Biochemist: The target is the ribonuclease P protein component from a Patescibacteria bacterium: MLKKANRINTTRELQKVYRGGKTLHTPALVVKFVAKLKTRIGFVISKKVSKQAVTRNRIKRVLREFMRVSIKKIQPGDYMIVVKPGADKYETFLIREQLEKSLKRSGLWQE

The starting binder is a nanobody: QVQLVESGGGLVQAGGSLRLSCAASGRTSSIDTMGWFRQAPGKERDIVAAIVISDGETYYADSVKGRFTISRDNAKNTVYLQMNSLKPEDTAVYYCNAVAYNPGRFDPEASWGQGTQVTVSS

Structure prediction before any mutation:
């Protein structure tokens, strides 16, 4: 579970991350990043991904857990993770793999 | 509004090869990924392979790694799926997918083709 201090909690703050910074694309995800001194993470998953809340929450939980365990290994800053339509047709480990690969390829992963 | 046209499906014997094509038209400038999904009878539609248009990075389901290759025409909004060493369990309707992402929107949009049948006989 991400600590409260590591969450982006308002639509206004999500909008700021969404409009600025670096953008990373994967088949299931778009990741927006703005460098800051502290890491905060927000998630966007619409009903276009699935009308079932249980499905949307499962995807969000997997991604949130991956970000939580990765916090010491990624560049500090604001991350907004947008889940694309079609993501519900992936095994969740493949969605996590896409996120990890994108962070590593983009230079945001700090060994 | 992105339209997708698949081609290249058919009947092939196990061990054989097929190449699928998917051409995108319409509002193609905002497409950020394209890919292939498949649906076997009685099963849900599942990912096969996907490619990120901006950098060419590819992703594969474990069941097809080493046998299938997704690629793109670098000047066109067309992607291909080269399917080698085909097995009867690869039999499915294969659907092309494109996902568009516009700056300023939270909600990426997906487009799907009508599908092309691939049948692998033993």
């Amino acid at each position: 579970m991400l600590k409260k201090a590591n969450r982006i909690n308002t639509t206004r703050e999500l909008q700021k991350v969404y409009r600025g910074g670096k953008t990373l694309h994967t088949p299931a995800l778009v990741v927006k990043f703005v460098a800051k001194l502290k890491t905060r993470i927000g998630f966007v998953i619409s009903k276009k991904v699935s009308k079932q809340a249980v499905t949307r929450n499962r995807i969000k939980r997997v991604l949130r857990e991956f970000m939580r365990v990765s916090i010491k290994k990624i560049q500090p800053g604001d991350y907004m993770i947008v889940v694309k339509p079609g993501a519900d047709k992936y095994e969740t480990f493949l969605i996590r793999e896409q996120l990890e690969k994108s962070l590593k390829r983009s230079g945001l992963w700090q060994e | 509004q992105v339209q997708l046209v698949e081609s290249g499906g058919g009947l092939v014997q196990a061990g054989g090869s097929l190449r699928l094509s998917c051409a995108a038209s319409g509002r193609t400038s905002s497409i950020d990924t394209m890919g292939w999904f498949r649906q076997a009878p009685g099963k849900e539609r599942d990912i096969v392979a996907a490619i990120v248009i901006s950098d060419g990075e590819t992703y594969y389901a474990d069941s097809v790694k080493g046998r299938f290759t997704i690629s793109r025409d670098n000047a066109k909004n067309t992607v291909y799926l080269q399917m080698n060493s085909l097995k009867p369990e690869d039999t499915a309707v294969y659907y092309c997918n494109a996902v568009a992402y516009n700056p300023g929107r939270f909600d990426p949009e997906a487009s799907w083709g009508q599908g092309t049948q691939v049948t692998v006989s033993s």

Numbering runs sequentially along each chain, without an antibody scheme. Where do the two meet?

Structural biologist: The binder's CDR3 lies across target Y18 and the hydrophobic strand residues V30, V44, M80 and V82, and reaches K48. CDR1 meets target H25, P27 and K84. CDR2 covers target H25 through P27 and extends to Q98, K101 and R105, while the framework rests against target K89 and Y90. Every structure and outcome here is a computed prediction, not a laboratory measurement.

Biochemist: Does the first trial, E57R+F106K, make the binder hold the target more tightly?

Structural biologist: Seemingly not; its predicted grip loosens greatly. Binder E57 in CDR2 forms salt bridges with target K101 and R105, while F106 in CDR3 sits against target L14, Y18, V44 and M80. The variant cannot be placed reliably. Charge repulsion at 57 and a charge in the hydrophobic patch at 106 are both plausible causes. The starting design remains the incumbent, on which the next trial builds.

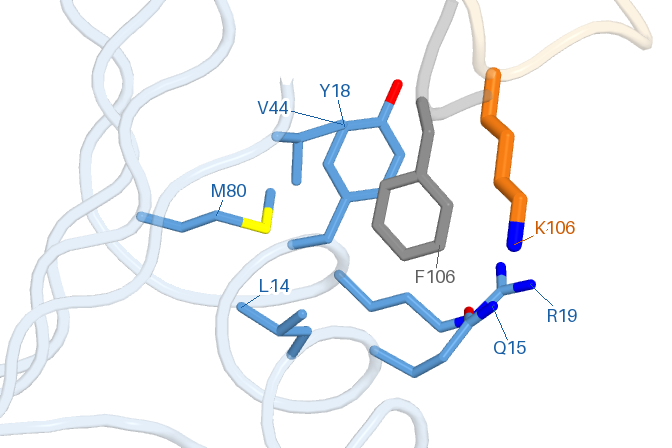
F106K overlaid on the earlier pose near target L14, Y18, V44 and M80, with the old side chain gray, the new one orange and target residues blue. The close-ups each come from a single predicted structure, whose polar contacts are dashed; the text follows the consensus of the predictions, so the two can differ.

Biochemist: Can Y59L+G104V be regarded as beneficial for engaging the target?

Structural biologist: Yes, it is predicted to be beneficial. In CDR2, Y59 touches target P27 and Q98; leucine keeps Q98 and meets Y90, while binder V52 picks up P27. Position 104 in CDR3 only grazes target Y18 before and after. Leucine may fit better, or valine may restrain the loop, but their effects are not separated. Both enter the incumbent.

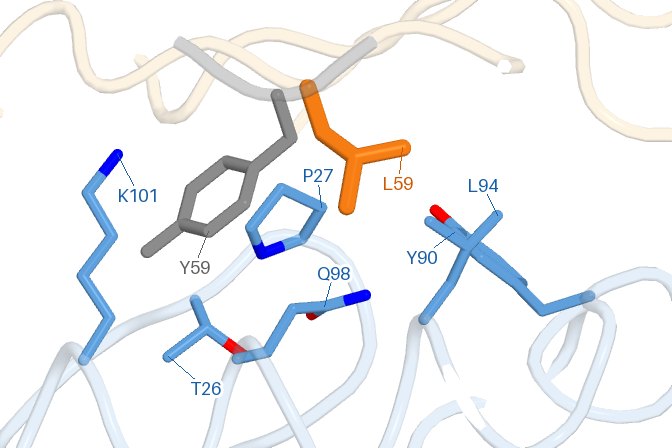
Y59L beside target P27, Y90, L94 and Q98.

Biochemist: Does F106K+D107L weaken or strengthen the association?

Structural biologist: It weakens it sharply in the prediction. In the incumbent, F106 contacts target L14, Q15, Y18 and M80, and its neighbor D107 pairs with target K48. No dependable arrangement emerges for the variant. The substitutions put a charge at a largely nonpolar surface and remove one facing a lysine, so both look mismatched.

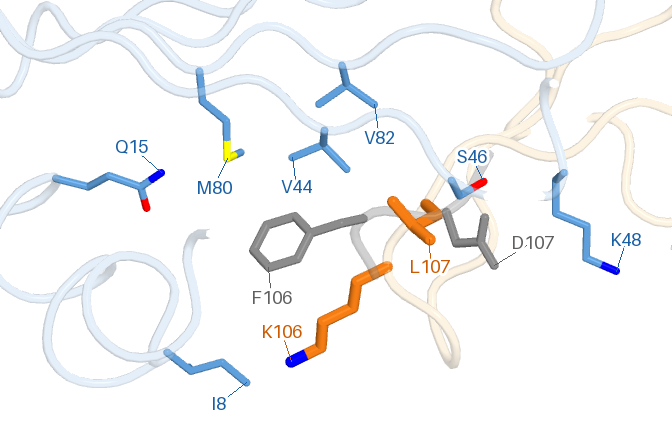
F106K+D107L with target V44, K48, M80 and V82.

Biochemist: Does the D32S+F106H variant hold on more tightly?

Structural biologist: Apparently not; the modelled grip is far looser, with no clear docking position. D32 in CDR1 hydrogen-bonds to target H25 and forms a salt bridge with K84. Serine cannot supply that charge, and histidine at binder 106 keeps a ring but makes it more polar. Either could be responsible.

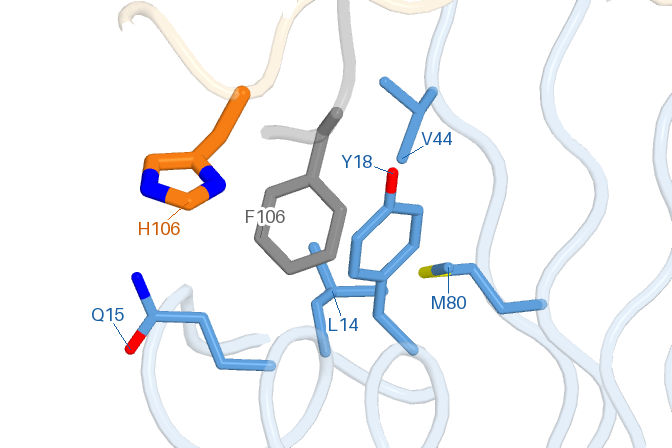
F106H overlaid on the earlier pose near target L14, Y18 and M80.

Biochemist: Is L59S+P108L beneficial for engagement?

Structural biologist: No, it is predicted to be highly detrimental. Binder L59 lies against target Y90 and Q98, and P108 in CDR3 against target V82. The new contacts are uncertain, but serine offers less nonpolar surface, and replacing proline may release a useful bend in the loop.

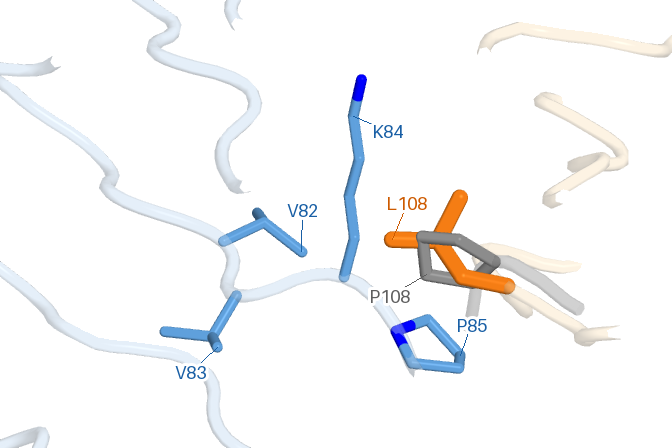
P108L beside target V82, K84 and P85.

Biochemist: Does V52T+R105P weaken or strengthen the association?

Structural biologist: It greatly weakens the computed association, leaving the pose unresolved. V52 in CDR2 covers target H25, T26 and P27, where threonine would bring a hydroxyl in place of a methyl. The binder's own R105, in CDR3, makes a backbone hydrogen bond to target Y18. Proline restricts the backbone and lacks an amide hydrogen, which could disturb that arrangement.

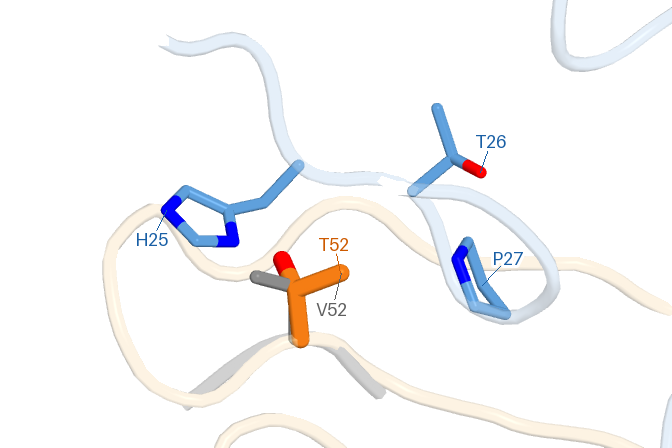
V52T against target H25, T26 and P27.

Biochemist: Does T33V+P108Y give a tighter hold?

Structural biologist: Seemingly not; the expected hold is much looser. T33 in CDR1 touches target P27 and hydrogen-bonds to K84, a bond valine's side chain cannot make. Tyrosine may also be too bulky where binder P108 meets target V82. Without a trustworthy pose, both explanations remain inferences.

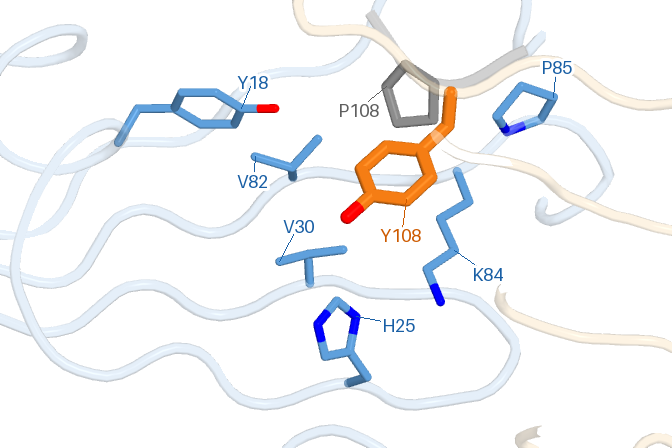
P108Y among target Y18, V30, V82 and K84.

Biochemist: Can E57Q alone be regarded as beneficial?

Structural biologist: No, it is predicted to be about neutral. Glutamine gives up the salt bridges to target K101 and R105, but rests against that arginine and hydrogen-bonds to the backbone of target H25. Binder V52 loses its H25 contact. Gains and losses may cancel, suggesting that the negative charge is dispensable. The incumbent keeps E57.

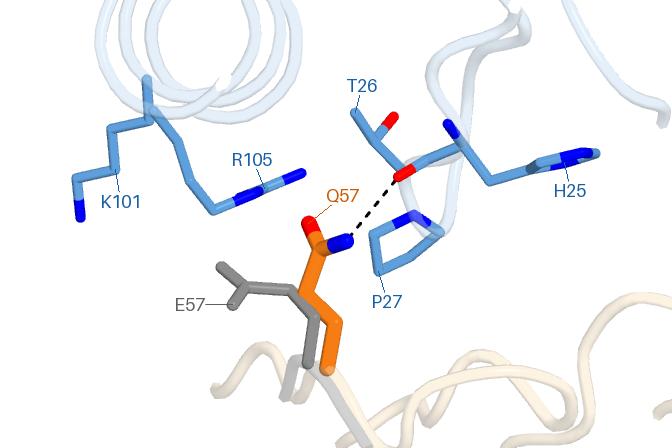
E57Q with target H25, K101 and R105.

Biochemist: Does T33W+L59V make the association weaker or stronger?

Structural biologist: Much weaker, as modelled, and the binder has no convincing placement. Tryptophan probably crowds the space where T33 meets target P27 and K84. At binder 59, the shorter valine may fail to reach target Y90 and Q98.

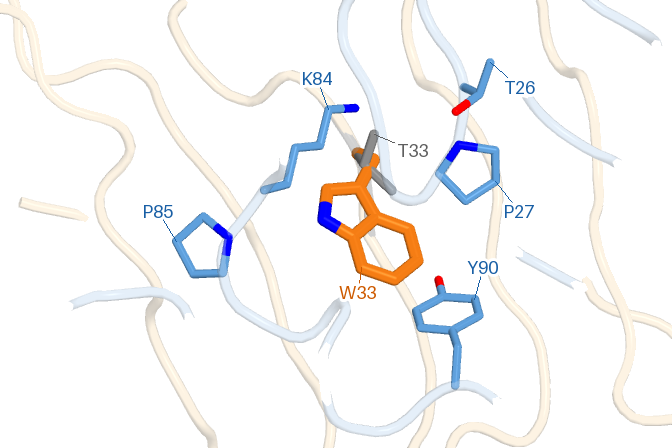
T33W overlaid on the earlier pose near target P27, K84 and Y90.

Biochemist: Does the E57Q+N102D variant hold on more tightly?

Structural biologist: Seemingly yes; its predicted grip improves, and it becomes the incumbent. Q57 again trades its salt bridges for a bond to the target H25 backbone. In CDR3, D102 retains asparagine's backbone hydrogen bond to target Y18. Binder F106 gains a backbone bond to Y18 too, and framework I47 meets target K89, while V52 loses target H25. Since E57Q alone changes little, N102D appears to make the difference, alone or together with it.

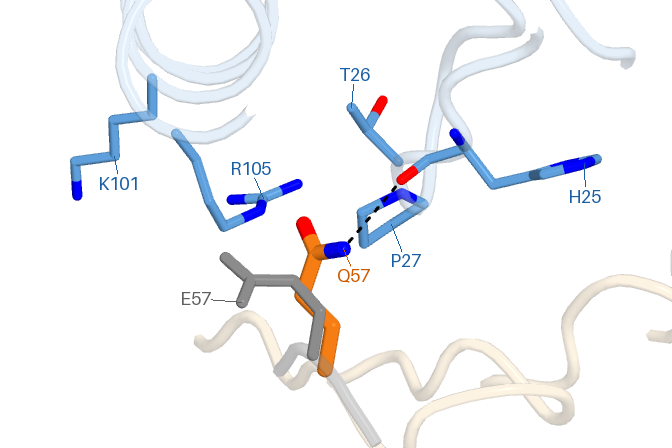
E57Q near target H25, T26, K101 and R105.

Biochemist: Is T33N beneficial for engagement?

Structural biologist: Yes, the prediction favors it, and it joins the incumbent. Asparagine preserves threonine's contact with target P27 and hydrogen bond to K84, then adds a hydrogen bond to the P27 backbone. Binder I47 loses its packing against target K89. An amide can both donate and accept hydrogen bonds, which probably suits this spot between two target loops.

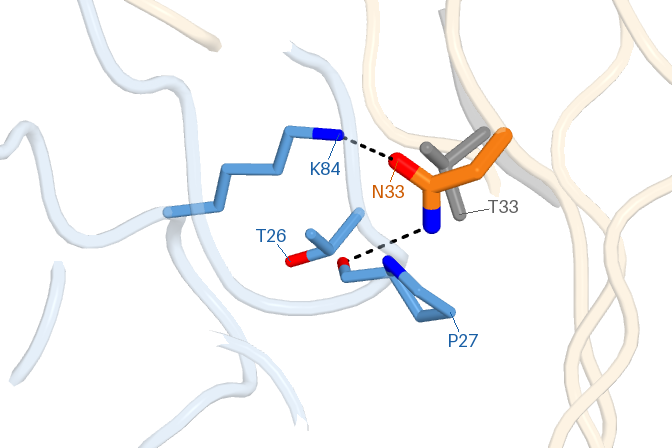
T33N with target T26, P27 and K84.

Biochemist: Does V52I+Q57H weaken or strengthen the association?

Structural biologist: It weakens the predicted association severely. Binder V52 fits against target H25, T26 and P27, and Q57 bonds to the backbone of the same stretch. The variant's contacts cannot be assigned, but isoleucine's extra carbon may crowd the site, and histidine may not reproduce glutamine's bonding geometry.

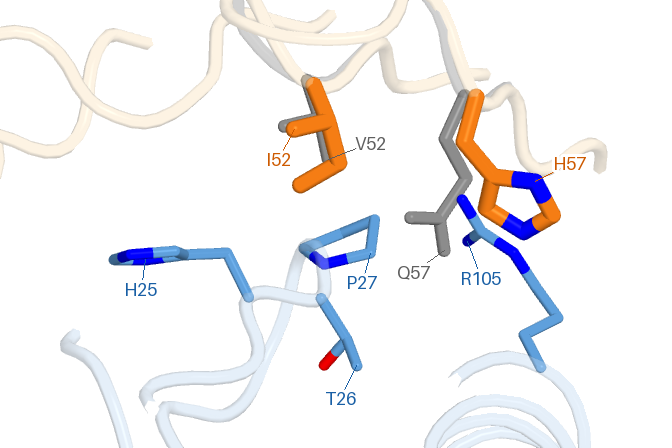
V52I+Q57H beside target H25, T26, P27 and R105.

Biochemist: Does L59K tighten the hold?

Structural biologist: Apparently not; the computed hold loosens drastically, with no reliable pose. In this incumbent, L59 nestles among target P27, Y90 and Q98. The loss belongs to this substitution alone, plausibly because lysine's charge is costly to shield from water between a proline and an aromatic ring.

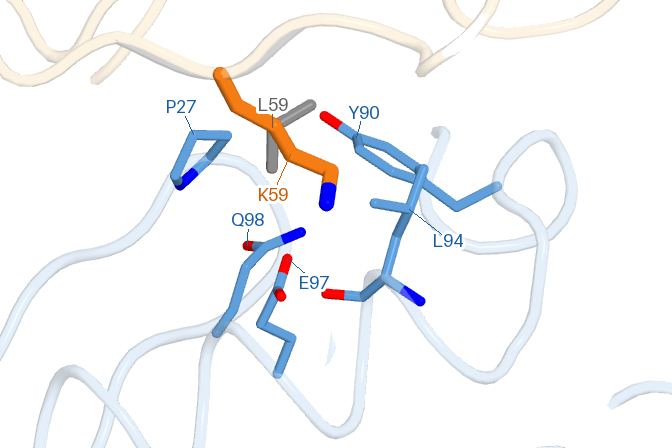
L59K overlaid on the earlier pose near target P27, Y90, L94 and Q98.

Biochemist: Can D32P+F106R be regarded as beneficial?

Structural biologist: No, it is expected to be very detrimental, and its placement is uncertain. Proline removes the carboxylate that engages target H25 and K84, and may distort CDR1. Arginine introduces a charge where binder F106 now lies against target Y18, M80 and V82. Either could undo the fit.

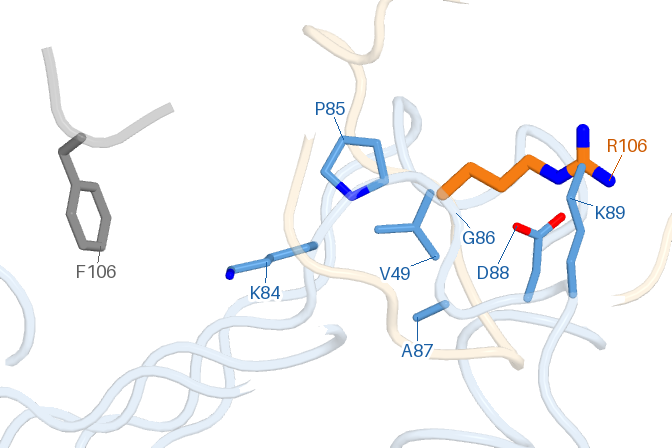
F106R with target V49, K84, P85 and K89.

Biochemist: Does P103G+V104I weaken or strengthen the association?

Structural biologist: It weakens it greatly in the prediction, and no settled complex emerges. P103 in CDR3 makes a backbone hydrogen bond to target Y18, which binder V104 only brushes. Glycine could still make that bond, so the contacts do not explain the loss. Added loop flexibility is one possibility.

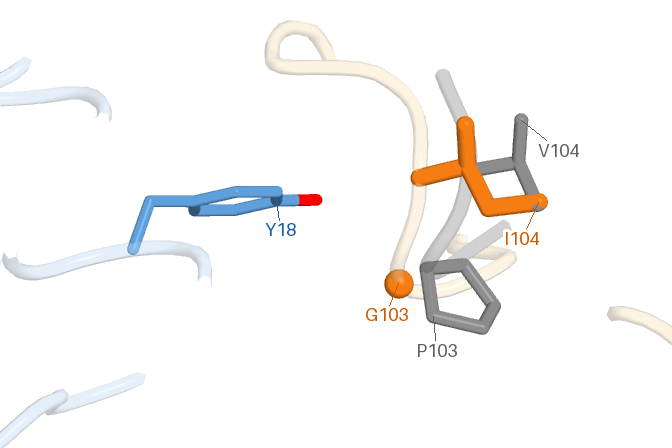
P103G+V104I beside target Y18.

Biochemist: Does the E109D variant hold on more tightly?

Structural biologist: Seemingly not; its modelled grip is far weaker. E109 in CDR3 forms a salt bridge with target K48 in the incumbent. Aspartate keeps the charge but is one methylene shorter, so reach or loop shape may matter. With no credible pose for the variant, the size of the loss remains unexplained.

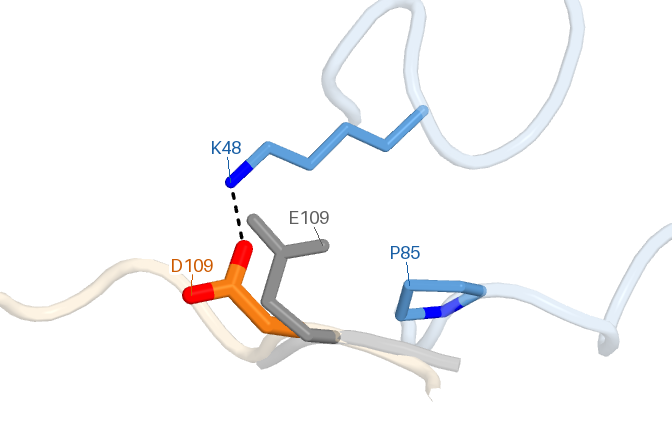
E109D with target K48 and P85.

Biochemist: Is D32S+Y101R beneficial for engagement?

Structural biologist: No, it is predicted to be strongly detrimental. Y101 in CDR3 hydrogen-bonds to target Y18 and lies against Y18, H25 and V30, a surface that probably suits a ring better than arginine. Serine again removes the charge facing target K84. The new contacts are unclear, and neither substitution can be singled out.

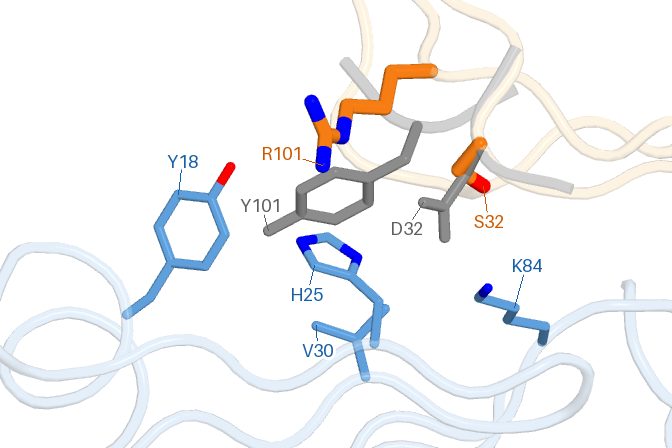
D32S+Y101R overlaid on the earlier pose near target Y18, H25, V30 and K84.

Biochemist: Does V52L+F106W make the association weaker or stronger?

Structural biologist: Far weaker, as computed, without a well-defined pose. Both substitutions stay hydrophobic but add bulk, at 52 facing target H25 through P27 and at 106 facing target Y18, M80 and V82. At least one site may have little room for a larger or differently shaped side chain.

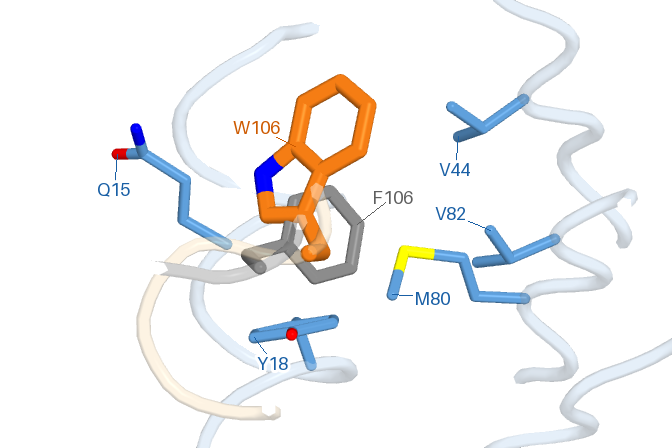
F106W among target Y18, V44, M80 and V82.

Biochemist: Does A100S+F106I give a tighter hold?

Structural biologist: Seemingly yes; the predicted hold tightens, and both substitutions are kept. Position 100 in CDR3 has no consistent target contact as alanine or serine. I106 retains target Y18 but gives up M80 and V82. Elsewhere, binder Q57 gains a hydrogen bond to target R105, and P108 meets target K84. The local contacts do not explain the gain; either substitution might let the loop settle differently.

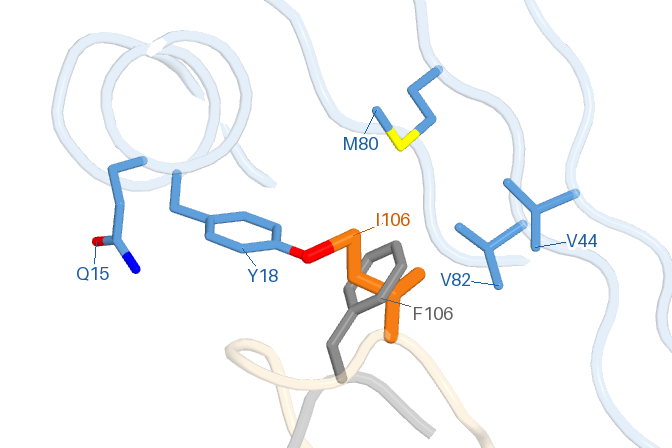
F106I among target Y18, V44, M80 and V82.

Biochemist: Which design comes out best overall?

Structural biologist: The one carrying T33N+E57Q+Y59L+A100S+N102D+G104V+F106I. Its interface is confidently modelled, and it is predicted to bind far better than the start.

Its sequence is: QVQLVESGGGLVQAGGSLRLSCAASGRTSSIDNMGWFRQAPGKERDIVAAIVISDGQTLYADSVKGRFTISRDNAKNTVYLQMNSLKPEDTAVYYCNAVSYDPVRIDPEASWGQGTQVTVSS

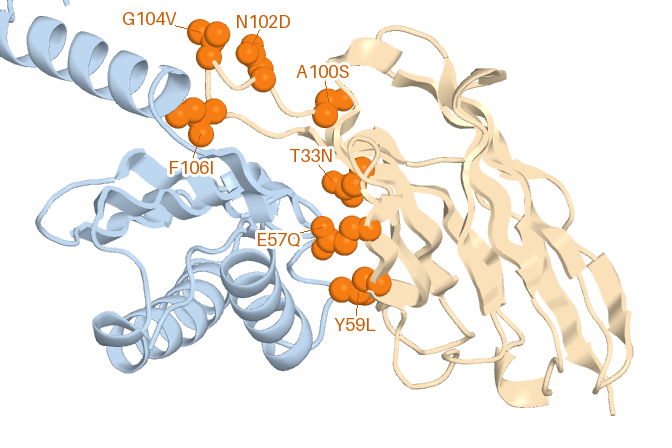
The whole final complex, with the target pale blue, the binder pale orange and side chains that differ from the start as orange spheres.

Biochemist: What does this target want from a binder?

Structural biologist: The predictions favor precise polar contacts around compact hydrophobic ones. The clearest preference is asparagine at binder 33, linking target K84 with the P27 backbone, beside an aspartate at 32 that pairs with K84. In CDR2, they favor valine at 52 and leucine at 59 around target P27, while glutamine serves about as well as glutamate at 57. Framework F37, R45, I47 and W112 cover the target's K89 and Y90.

In CDR3, the favored design offers backbone hydrogen bonds and a hydrophobic residue at 106 to target Y18; that residue need not be aromatic. It has tyrosine at 101 against target H25 and V30, aspartate at 102, aspartate at 107 facing target K48, proline at 108 over target V82, and glutamate at 109.

The predictions argue directly against lysine at binder 59 and aspartate at 109. Less certainly, because these come only in pairs, they disfavor positive or polar residues at 106, extra bulk at 52, 106 or 108, valine or tryptophan at 33, loss of the charge at 32, and adding or removing prolines in CDR3.